# Antibody recognition of an acidic site on a phosphopantetheine-binding protein

A surface rich in carboxylates is costly to bury, because each acid that gives up water needs a hydrogen-bond donor or a positive charge in exchange. The site studied here, on a phosphopantetheine-binding protein from Thermomonosporaceae, posed this problem across an acidic loop and its flanking helices. The binder was an antibody Fv. All structures and outcomes described below were computed rather than measured, with each design judged at its predicted interface.

Target sequence: MRPIPAQADSGDISFDIEVLRGEIAQVLDVTSGEIEDDANLVTLGLDSVKMMAMSARLRRYGVRLRFAHMVEQPTVAGWWRLTSGA

Starting Fv: VH: EVQLLESGPELVRLGASVKVSCKASGYTSTSYKIYWVKQSHGKSLEWIGYIRASTGYTSYNQKFKGKATLTVDKSSSTAFMHLNSLTSEDSAVYYCARYYLDSETGKLKYYWGQGTSVTVSS VL: DIVMTQAAPSVPVTPGESVSISCRSSKSLVSSNGNTFLYWFLQRPGQSPQLLIYRASNRESGVPDRFSGSGSGTAFTLRISKVEAEDVGVYYCMQNLESPMTFGGGTKLDVK

Folding the sequences together gives this model.
Amino acid sequence: MRPIPAQADSGDISFDIEVLRGEIAQVLDVTSGEIEDDANLVTLGLDSVKMMAMSARLRRYGVRLRFAHMVEQPTVAGWWRLTSGA
Amino acid sequence: EVQLLESGPELVRLGASVKVSCKASGYTSTSYKIYWVKQSHGKSLEWIGYIRASTGYTSYNQKFKGKATLTVDKSSSTAFMHLNSLTSEDSAVYYCARYYLDSETGKLKYYWGQGTSVTVSS
Amino acid sequence: DIVMTQAAPSVPVTPGESVSISCRSSKSLVSSNGNTFLYWFLQRPGQSPQLLIYRASNRESGVPDRFSGSGSGTAFTLRISKVEAEDVGVYYCMQNLESPMTFGGGTKLDVK
Repeated sequence: MRPIPAQADSGDISFDIEVLRGEIAQVLDVTSGEIEDDANLVTLGLDSVKMMAMSARLRRYGVRLRFAHMVEQPTVAGWWRLTSGA
Repeated sequence: EVQLLESGPELVRLGASVKVSCKASGYTSTSYKIYWVKQSHGKSLEWIGYIRASTGYTSYNQKFKGKATLTVDKSSSTAFMHLNSLTSEDSAVYYCARYYLDSETGKLKYYWGQGTSVTVSS
Repeated sequence: DIVMTQAAPSVPVTPGESVSISCRSSKSLVSSNGNTFLYWFLQRPGQSPQLLIYRASNRESGVPDRFSGSGSGTAFTLRISKVEAEDVGVYYCMQNLESPMTFGGGTKLDVK
């Protein structure tokens, strides 16, 4: 089951954890298969510029995460939990 | 250290099914992916698909859709590959593998099971 | 699917010599951000494959520096300087730019 973003009007695009991982992989210039759920994205090269790029990418799916929370939980699993309201 | 231990060799009849297991040890959470790779005798490697242990999400090479089904049992840290309707073309060694970017070093790590030989006989 | 081609099915070599193994892809393996998603594996006799080189030129931990990878776009080379007897096996290139991951046909290094 995939959570639906809070922006339902712009949420016709399907969003799930694998889509999130794919967007992160593109920003890091790695493959999605190389990123584990609990891997520290900052250590993998996700600096503040890339985190801002991620905010813009997530808006395409109607997903809005607070930058401070993205920095504090810099993992695929952490960001996924933020999108699902956990 | 990460280890992947596969189930033993299988001799099976045409038209039957087989289930290969891959037990992960030396770790860590259920947040990993397990890849499956086929190697027919004297031939190259073919990617079958993967399963992500944390979510059960699967992705398959289109060539193997309908042939292979991937599942995972989180409680035993074991991934499974089920092959159905076996033919002689399914005779091969089947590997499970795990790879990821190590978040301490940023380097790619790759681990392979020892391989499971499946022989399909008439 | 991206086709990976290793034109030489085998290469004989004498210990102490250097050898190069070639691999070509049917499309560029360079991403929009500049990384090249080309990988080299060695499968020694009776063993599982092991990663040697990732992203065209990066050695995996524990791989001796006599192994080096080079190339860009669609043409790639694995070079083994001062070949040792334990380097015997089949060398595979693989791409992971696009799903499905695809492997070359392999090049057997036959060390005398």

Binder residues are marked HC (heavy chain) or LC (light chain) and numbered sequentially along each chain; unmarked residues belong to the target. Each variant was built on and compared with the baseline, the best design up to that point.

1. HC Leu101→Tyr + HC Ser103→Val altered CDR-H3. The leucine lay against Val30, Glu34 and Leu44, pairing backbones with Glu34; the serine touched Ala39 and Asn40 and made a backbone hydrogen bond with Thr43. These mutations were predicted to make binding far worse. No reliable complex emerged, perhaps because the larger side chains crowded the loop.

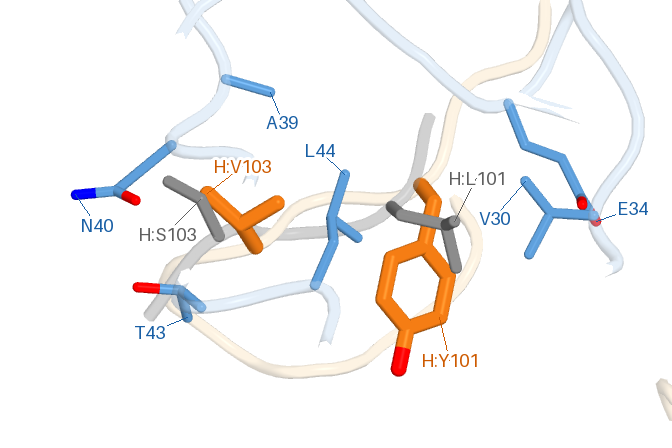
HC Leu101→Tyr + HC Ser103→Val near Val30, Glu34, Thr43 and Leu44, with old side chains gray, new ones orange and target residues blue. The close-ups each come from a single predicted structure, whose polar contacts are dashed; the discussion ignores those that don't recur across predictions.

2. HC Tyr100→Glu + HC Leu101→Phe replaced a ring resting against Glu36 and the same leucine. When they entered the baseline, predicted binding was greatly weakened. The pose was again uncertain; repulsion from Glu36 or the bulk of phenylalanine could have been responsible.

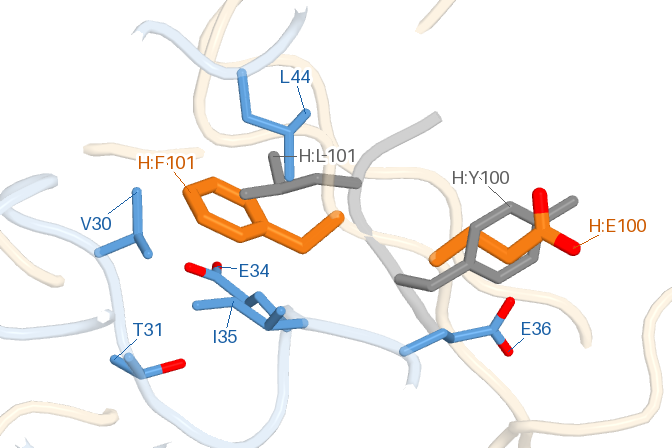
HC Tyr100→Glu + HC Leu101→Phe, laid onto the earlier design's pose, near Val30, Glu34, Glu36 and Leu44.

3. HC Ser54→Val + HC Tyr57→Ile removed a hydrogen bond to Asp37 and a contact with Glu18. In this variant, the binder's predicted hold was about the same. Neither new residue engaged the target consistently, suggesting that these CDR-H2 contacts were dispensable.

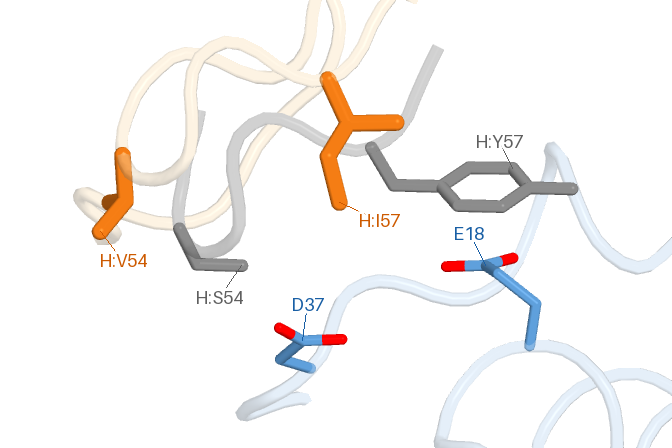
HC Ser54→Val + HC Tyr57→Ile with Glu18 and Asp37.

4. LC Glu60→Tyr + LC Met101→Gln changed residues in CDR-L2 and CDR-L3 that had no persistent target contact. The pair was predicted to improve binding and was carried forward. Both positions stayed off the target, but hydrogen bonds formed from HC Tyr27 to Glu36 and from HC Ser103 to the Asn40 backbone, while LC Tyr39 released Glu34 and LC Asn96 stopped packing against Thr31. The benefit was presumably indirect.

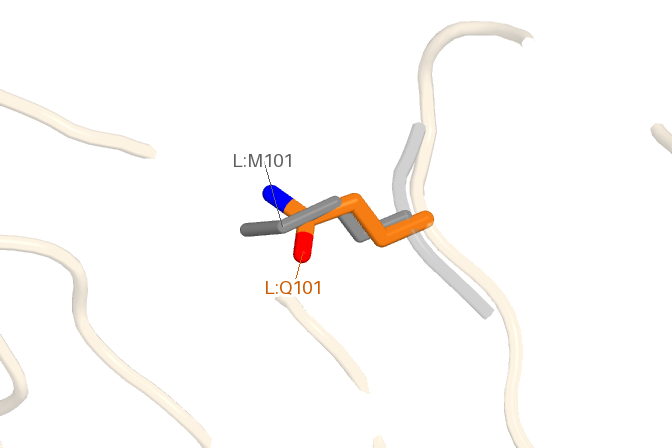
LC Met101→Gln, with no target residue close enough to draw.

5. HC Tyr27→His + HC Ser103→Trp replaced the residues making those new bonds to Glu36 and Asn40. With them introduced, modelled binding was severely weakened. The complex could not be placed reliably, possibly because an indole was too large for the serine's niche.

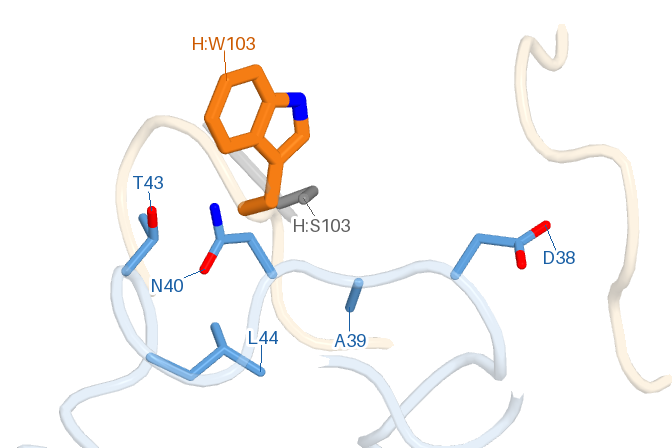
HC Ser103→Trp near Ala39, Asn40 and Thr43.

6. HC Ser103→Asp + LC Asn33→Thr paired that serine with a CDR-L1 residue that touched Asp29 and hydrogen-bonded to the Gln26 backbone. The variant's predicted hold was weaker. The aspartate kept the serine's bonds and the threonine bonded to Asp29, but the Gln26 bond and the HC Tyr27 bond to Glu36 disappeared. Added negative charge near Asp38 may have been unfavorable.

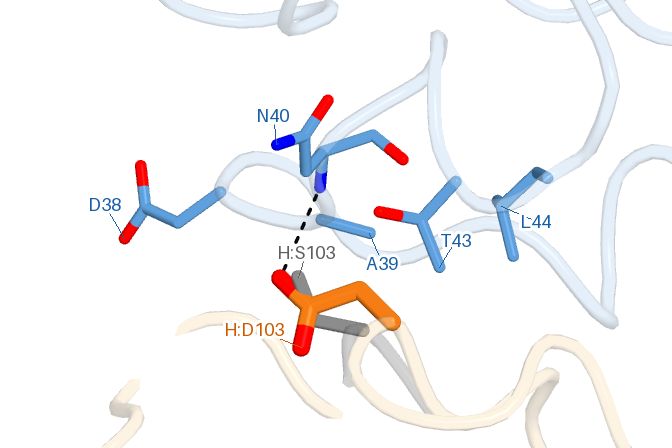
HC Ser103→Asp near Asp38, Asn40 and Thr43.

7. HC Arg98→His + LC Asn33→Tyr altered a salt bridge to Glu36 and the same Gln26 bond. The mutations were predicted to make little difference to binding. The histidine only grazed Glu36, whereas the tyrosine lay against Gln26 and Asp29 and hydrogen-bonded to Arg57. A gain may have offset a loss, or neither mattered much.

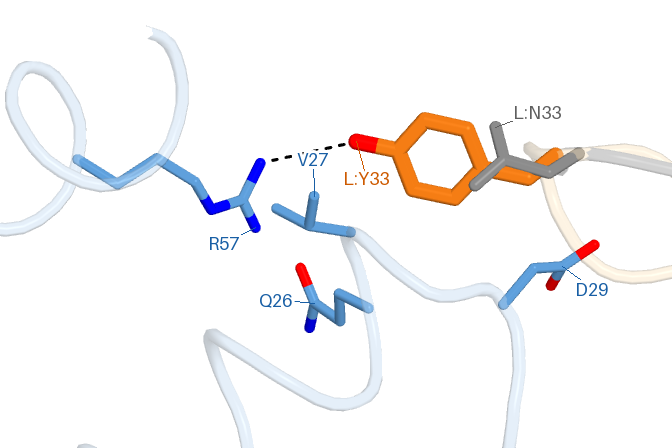
LC Asn33→Tyr with Gln26, Asp29 and Arg57.

8. HC Leu108→Glu + LC Ser31→Gly replaced a leucine beside Glu34 and a hydroxyl bonded to Asp29. Once they were introduced, predicted binding fell sharply. No dependable pose remained; plausibly, one acid had gained a like-charged neighbor while the other had lost a donor.

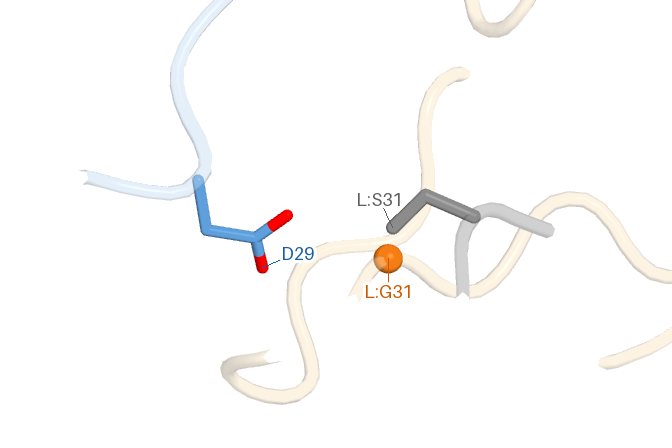
LC Ser31→Gly beside Asp29.

9. HC Ser103→Arg + LC Asn35→Lys replaced the serine by Asn40 and an asparagine that gripped Asp29 through side-chain and backbone hydrogen bonds. Here the computed hold was far weaker. No trustworthy complex formed, suggesting that positive charge could not substitute for the fit of short polar residues.

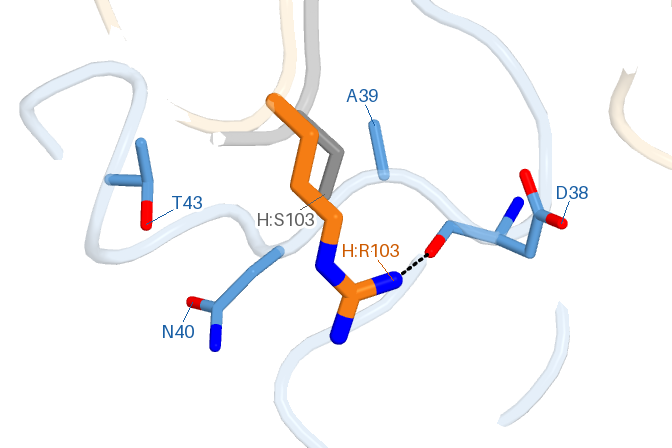
HC Ser103→Arg near Asp38, Asn40 and Thr43.

10. HC Gly56→Asp + LC Ser32→Asn changed CDR-H2 and CDR-L1 positions without lasting target contacts. They were predicted to make the Fv bind better and joined the baseline. Neither new residue engaged the target, so the contacts did not explain the gain.

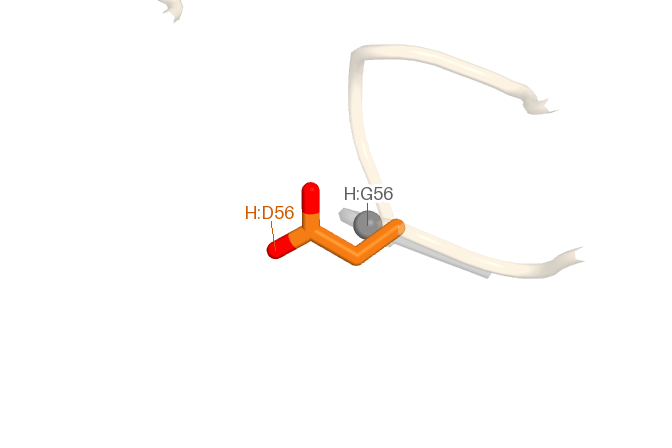
HC Gly56→Asp, with no target residue within drawing range.

11. LC Gly34→Leu + LC Asn35→Tyr replaced a glycine that brushed Asp29 and the asparagine that gripped it. When they were added, predicted binding was much weakened. The leucine remained marginal, and the tyrosine touched Asp29 without hydrogen bonding, probably leaving the carboxylate poorly compensated.

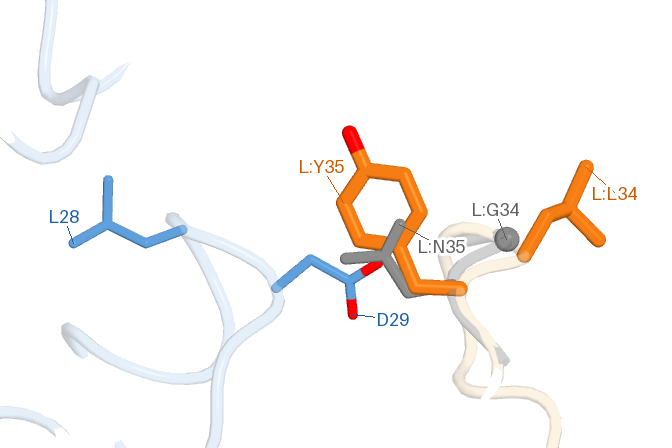
LC Gly34→Leu + LC Asn35→Tyr with Leu28 and Asp29.

12. HC Tyr100→Leu + LC Asn35→Gln altered the ring against Glu36 and lengthened the amide at Asp29. This variant's modelled hold was far weaker. Leucine still touched Glu36, but glutamine retained only the bond made through its own backbone. An extra methylene seemed enough to misplace the amide, although the lost ring may also have counted.

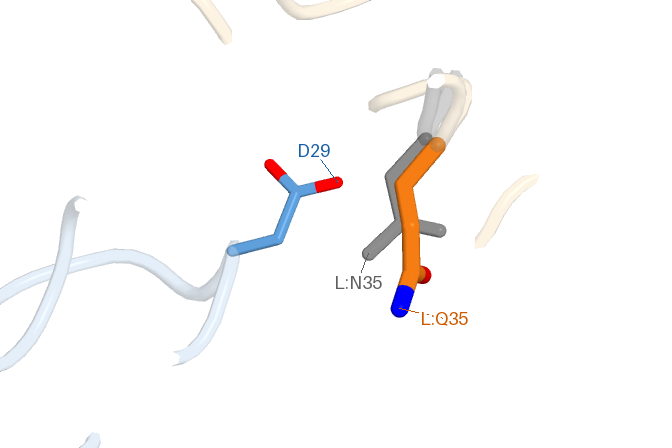
LC Asn35→Gln beside Asp29.

13. HC Lys33→Ala + LC Leu29→Val shortened a lysine lying against Gly33 and a CDR-L1 leucine that did not engage the target. The pair was predicted to strengthen binding and was retained. Alanine scarcely reached Gly33, valine stayed off the target, and HC Arg52 gained a hydrogen bond to the Gly33 backbone. HC Leu108 left Glu34 and LC Arg55 left Val30. Removing the lysine may have made room for the arginine.

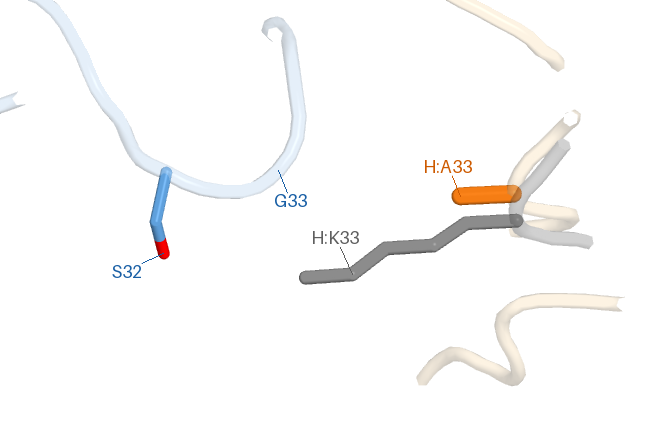
HC Lys33→Ala near Ser32 and Gly33.

14. HC Leu101→Val + LC Arg55→Lys changed the leucine spanning Val30, Glu34 and Leu44, and a salt bridge to Glu34. With both in the baseline, computed binding was greatly weakened. Valine no longer reached Val30, lysine bonded to the Asp29 backbone instead of Glu34, and heavy-chain bonds to the Gly33 and Asn40 backbones vanished. Both replacements were probably too short to reproduce the original fit.

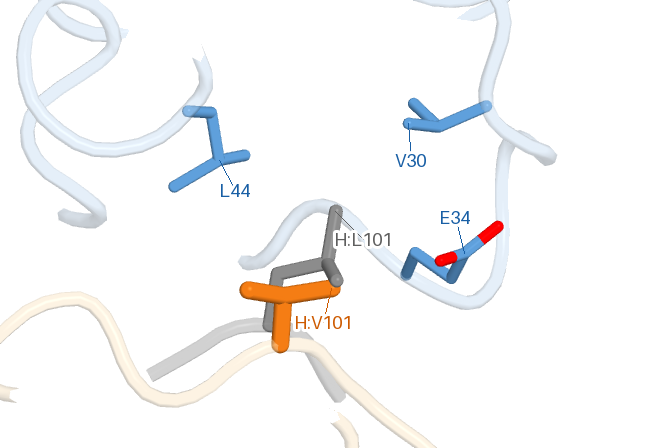
HC Leu101→Val with Val30, Glu34 and Leu44.

15. HC Tyr35→Asn + HC Arg52→Tyr replaced residues hydrogen-bonded to the Gly33 backbone; the arginine also bonded to the Ser32 backbone and formed a salt bridge with Glu18, despite lying near Arg21. The variant's predicted hold was much weaker. Asparagine lost contact, tyrosine bonded to Arg21 and the Ile35 backbone, and CDR-L1 lost bonds to Gln26 and Asp29. Relieving the like-charge contact apparently could not repay these losses.

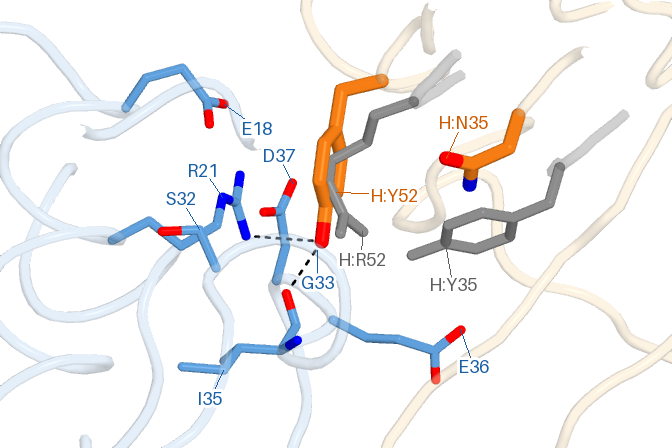
HC Tyr35→Asn + HC Arg52→Tyr with Glu18, Arg21, Gly33 and Ile35.

16. HC Ser103→Asn + LC Phe37→Tyr changed the serine bonded to Asn40 and Thr43, and a ring against Val30 and Thr31. They were predicted to worsen binding. The tyrosine added hydrogen bonds to Asp29 and Val30, but the asparagine lost Thr43 and HC Arg52 released Gly33. The losses appeared to outweigh the additions.

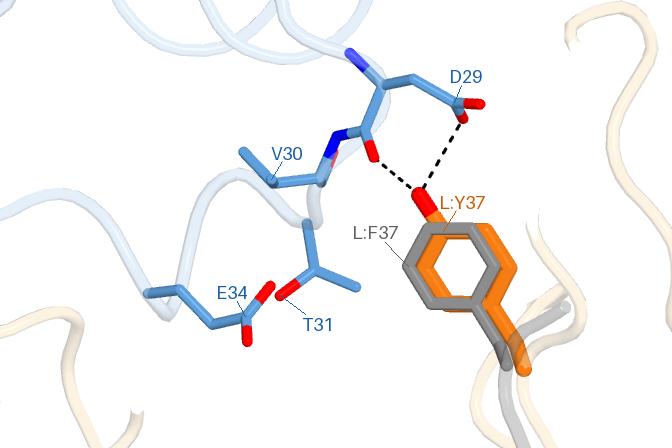
LC Phe37→Tyr with Asp29, Val30 and Thr31.

17. HC Ser31→Tyr + HC Ser103→Arg enlarged serines hydrogen-bonded at Asp37 and at Asn40 and Thr43, respectively. On their introduction, predicted binding dropped steeply. Tyrosine lay against Asp37 and Asp38, and arginine formed a salt bridge with Asp38, but the serines' bonds and the HC Arg52 bond to Gly33 were gone. Charge pairing again seemed a poor exchange for close fit.

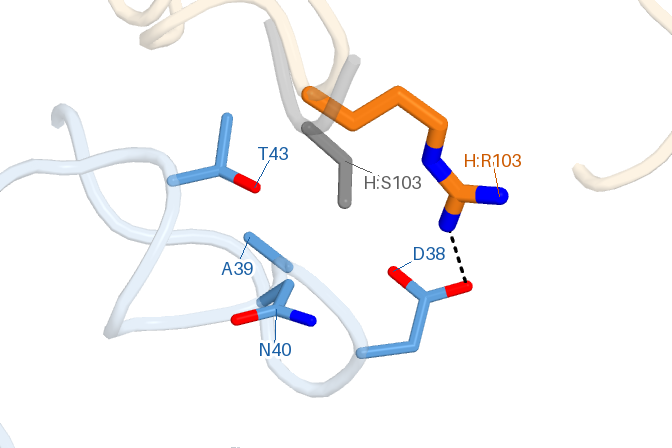
HC Ser103→Arg near Asp38, Ala39, Asn40 and Thr43.

18. HC Thr105→Ser + LC Gly34→Ser altered residues that only skimmed Thr43 and Asp29, respectively. The predicted hold was essentially unchanged. Both contacts stayed slight, and LC Asn33 lost its Gln26 bond, which therefore seemed inessential.

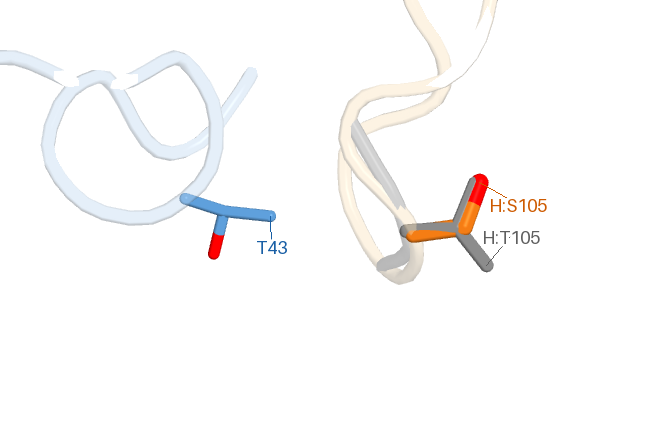
HC Thr105→Ser near Thr43.

The best design was variant 13, which was predicted to bind far better than the starting Fv, with a confidently modelled interface. It carried HC Lys33→Ala + HC Gly56→Asp + LC Leu29→Val + LC Ser32→Asn + LC Glu60→Tyr + LC Met101→Gln.

Final Fv: VH: EVQLLESGPELVRLGASVKVSCKASGYTSTSYAIYWVKQSHGKSLEWIGYIRASTDYTSYNQKFKGKATLTVDKSSSTAFMHLNSLTSEDSAVYYCARYYLDSETGKLKYYWGQGTSVTVSS VL: DIVMTQAAPSVPVTPGESVSISCRSSKSVVSNNGNTFLYWFLQRPGQSPQLLIYRASNRYSGVPDRFSGSGSGTAFTLRISKVEAEDVGVYYCMQNLESPQTFGGGTKLDVK

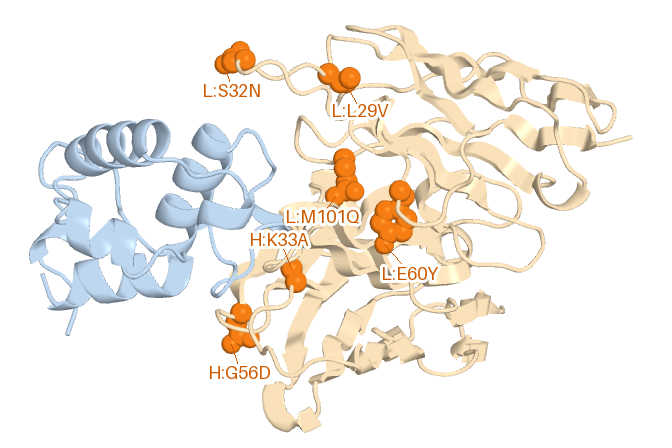
The final complex, with the target pale blue, the binder pale orange and side chains that differ from the start as orange spheres.

Because mutations came in pairs, individual roles remained inferences. The predictions favored short hydrogen-bond donors around Asp29 (LC Ser31 and LC Asn35), a medium aliphatic side chain between Val30 and Leu44 (HC Leu101), and a small polar residue by Asn40 and Thr43 (HC Ser103). They also favored arginines reaching Glu18 and Glu34 (HC Arg52 and LC Arg55), an aromatic ring against Glu36 (HC Tyr100), and donors to the Gly33 backbone (HC Tyr35 and HC Arg52), with a small neighbor at HC position 33.

Gains came from changes at or beyond the edge of the interface that left this core in place, while HC positions 54, 57, 98 and 105 and LC position 33 appeared tolerant. The predictions argued against resizing the core residues, placing acids beside the target's carboxylates, and giving up closely fitted hydrogen bonds for added positive charge.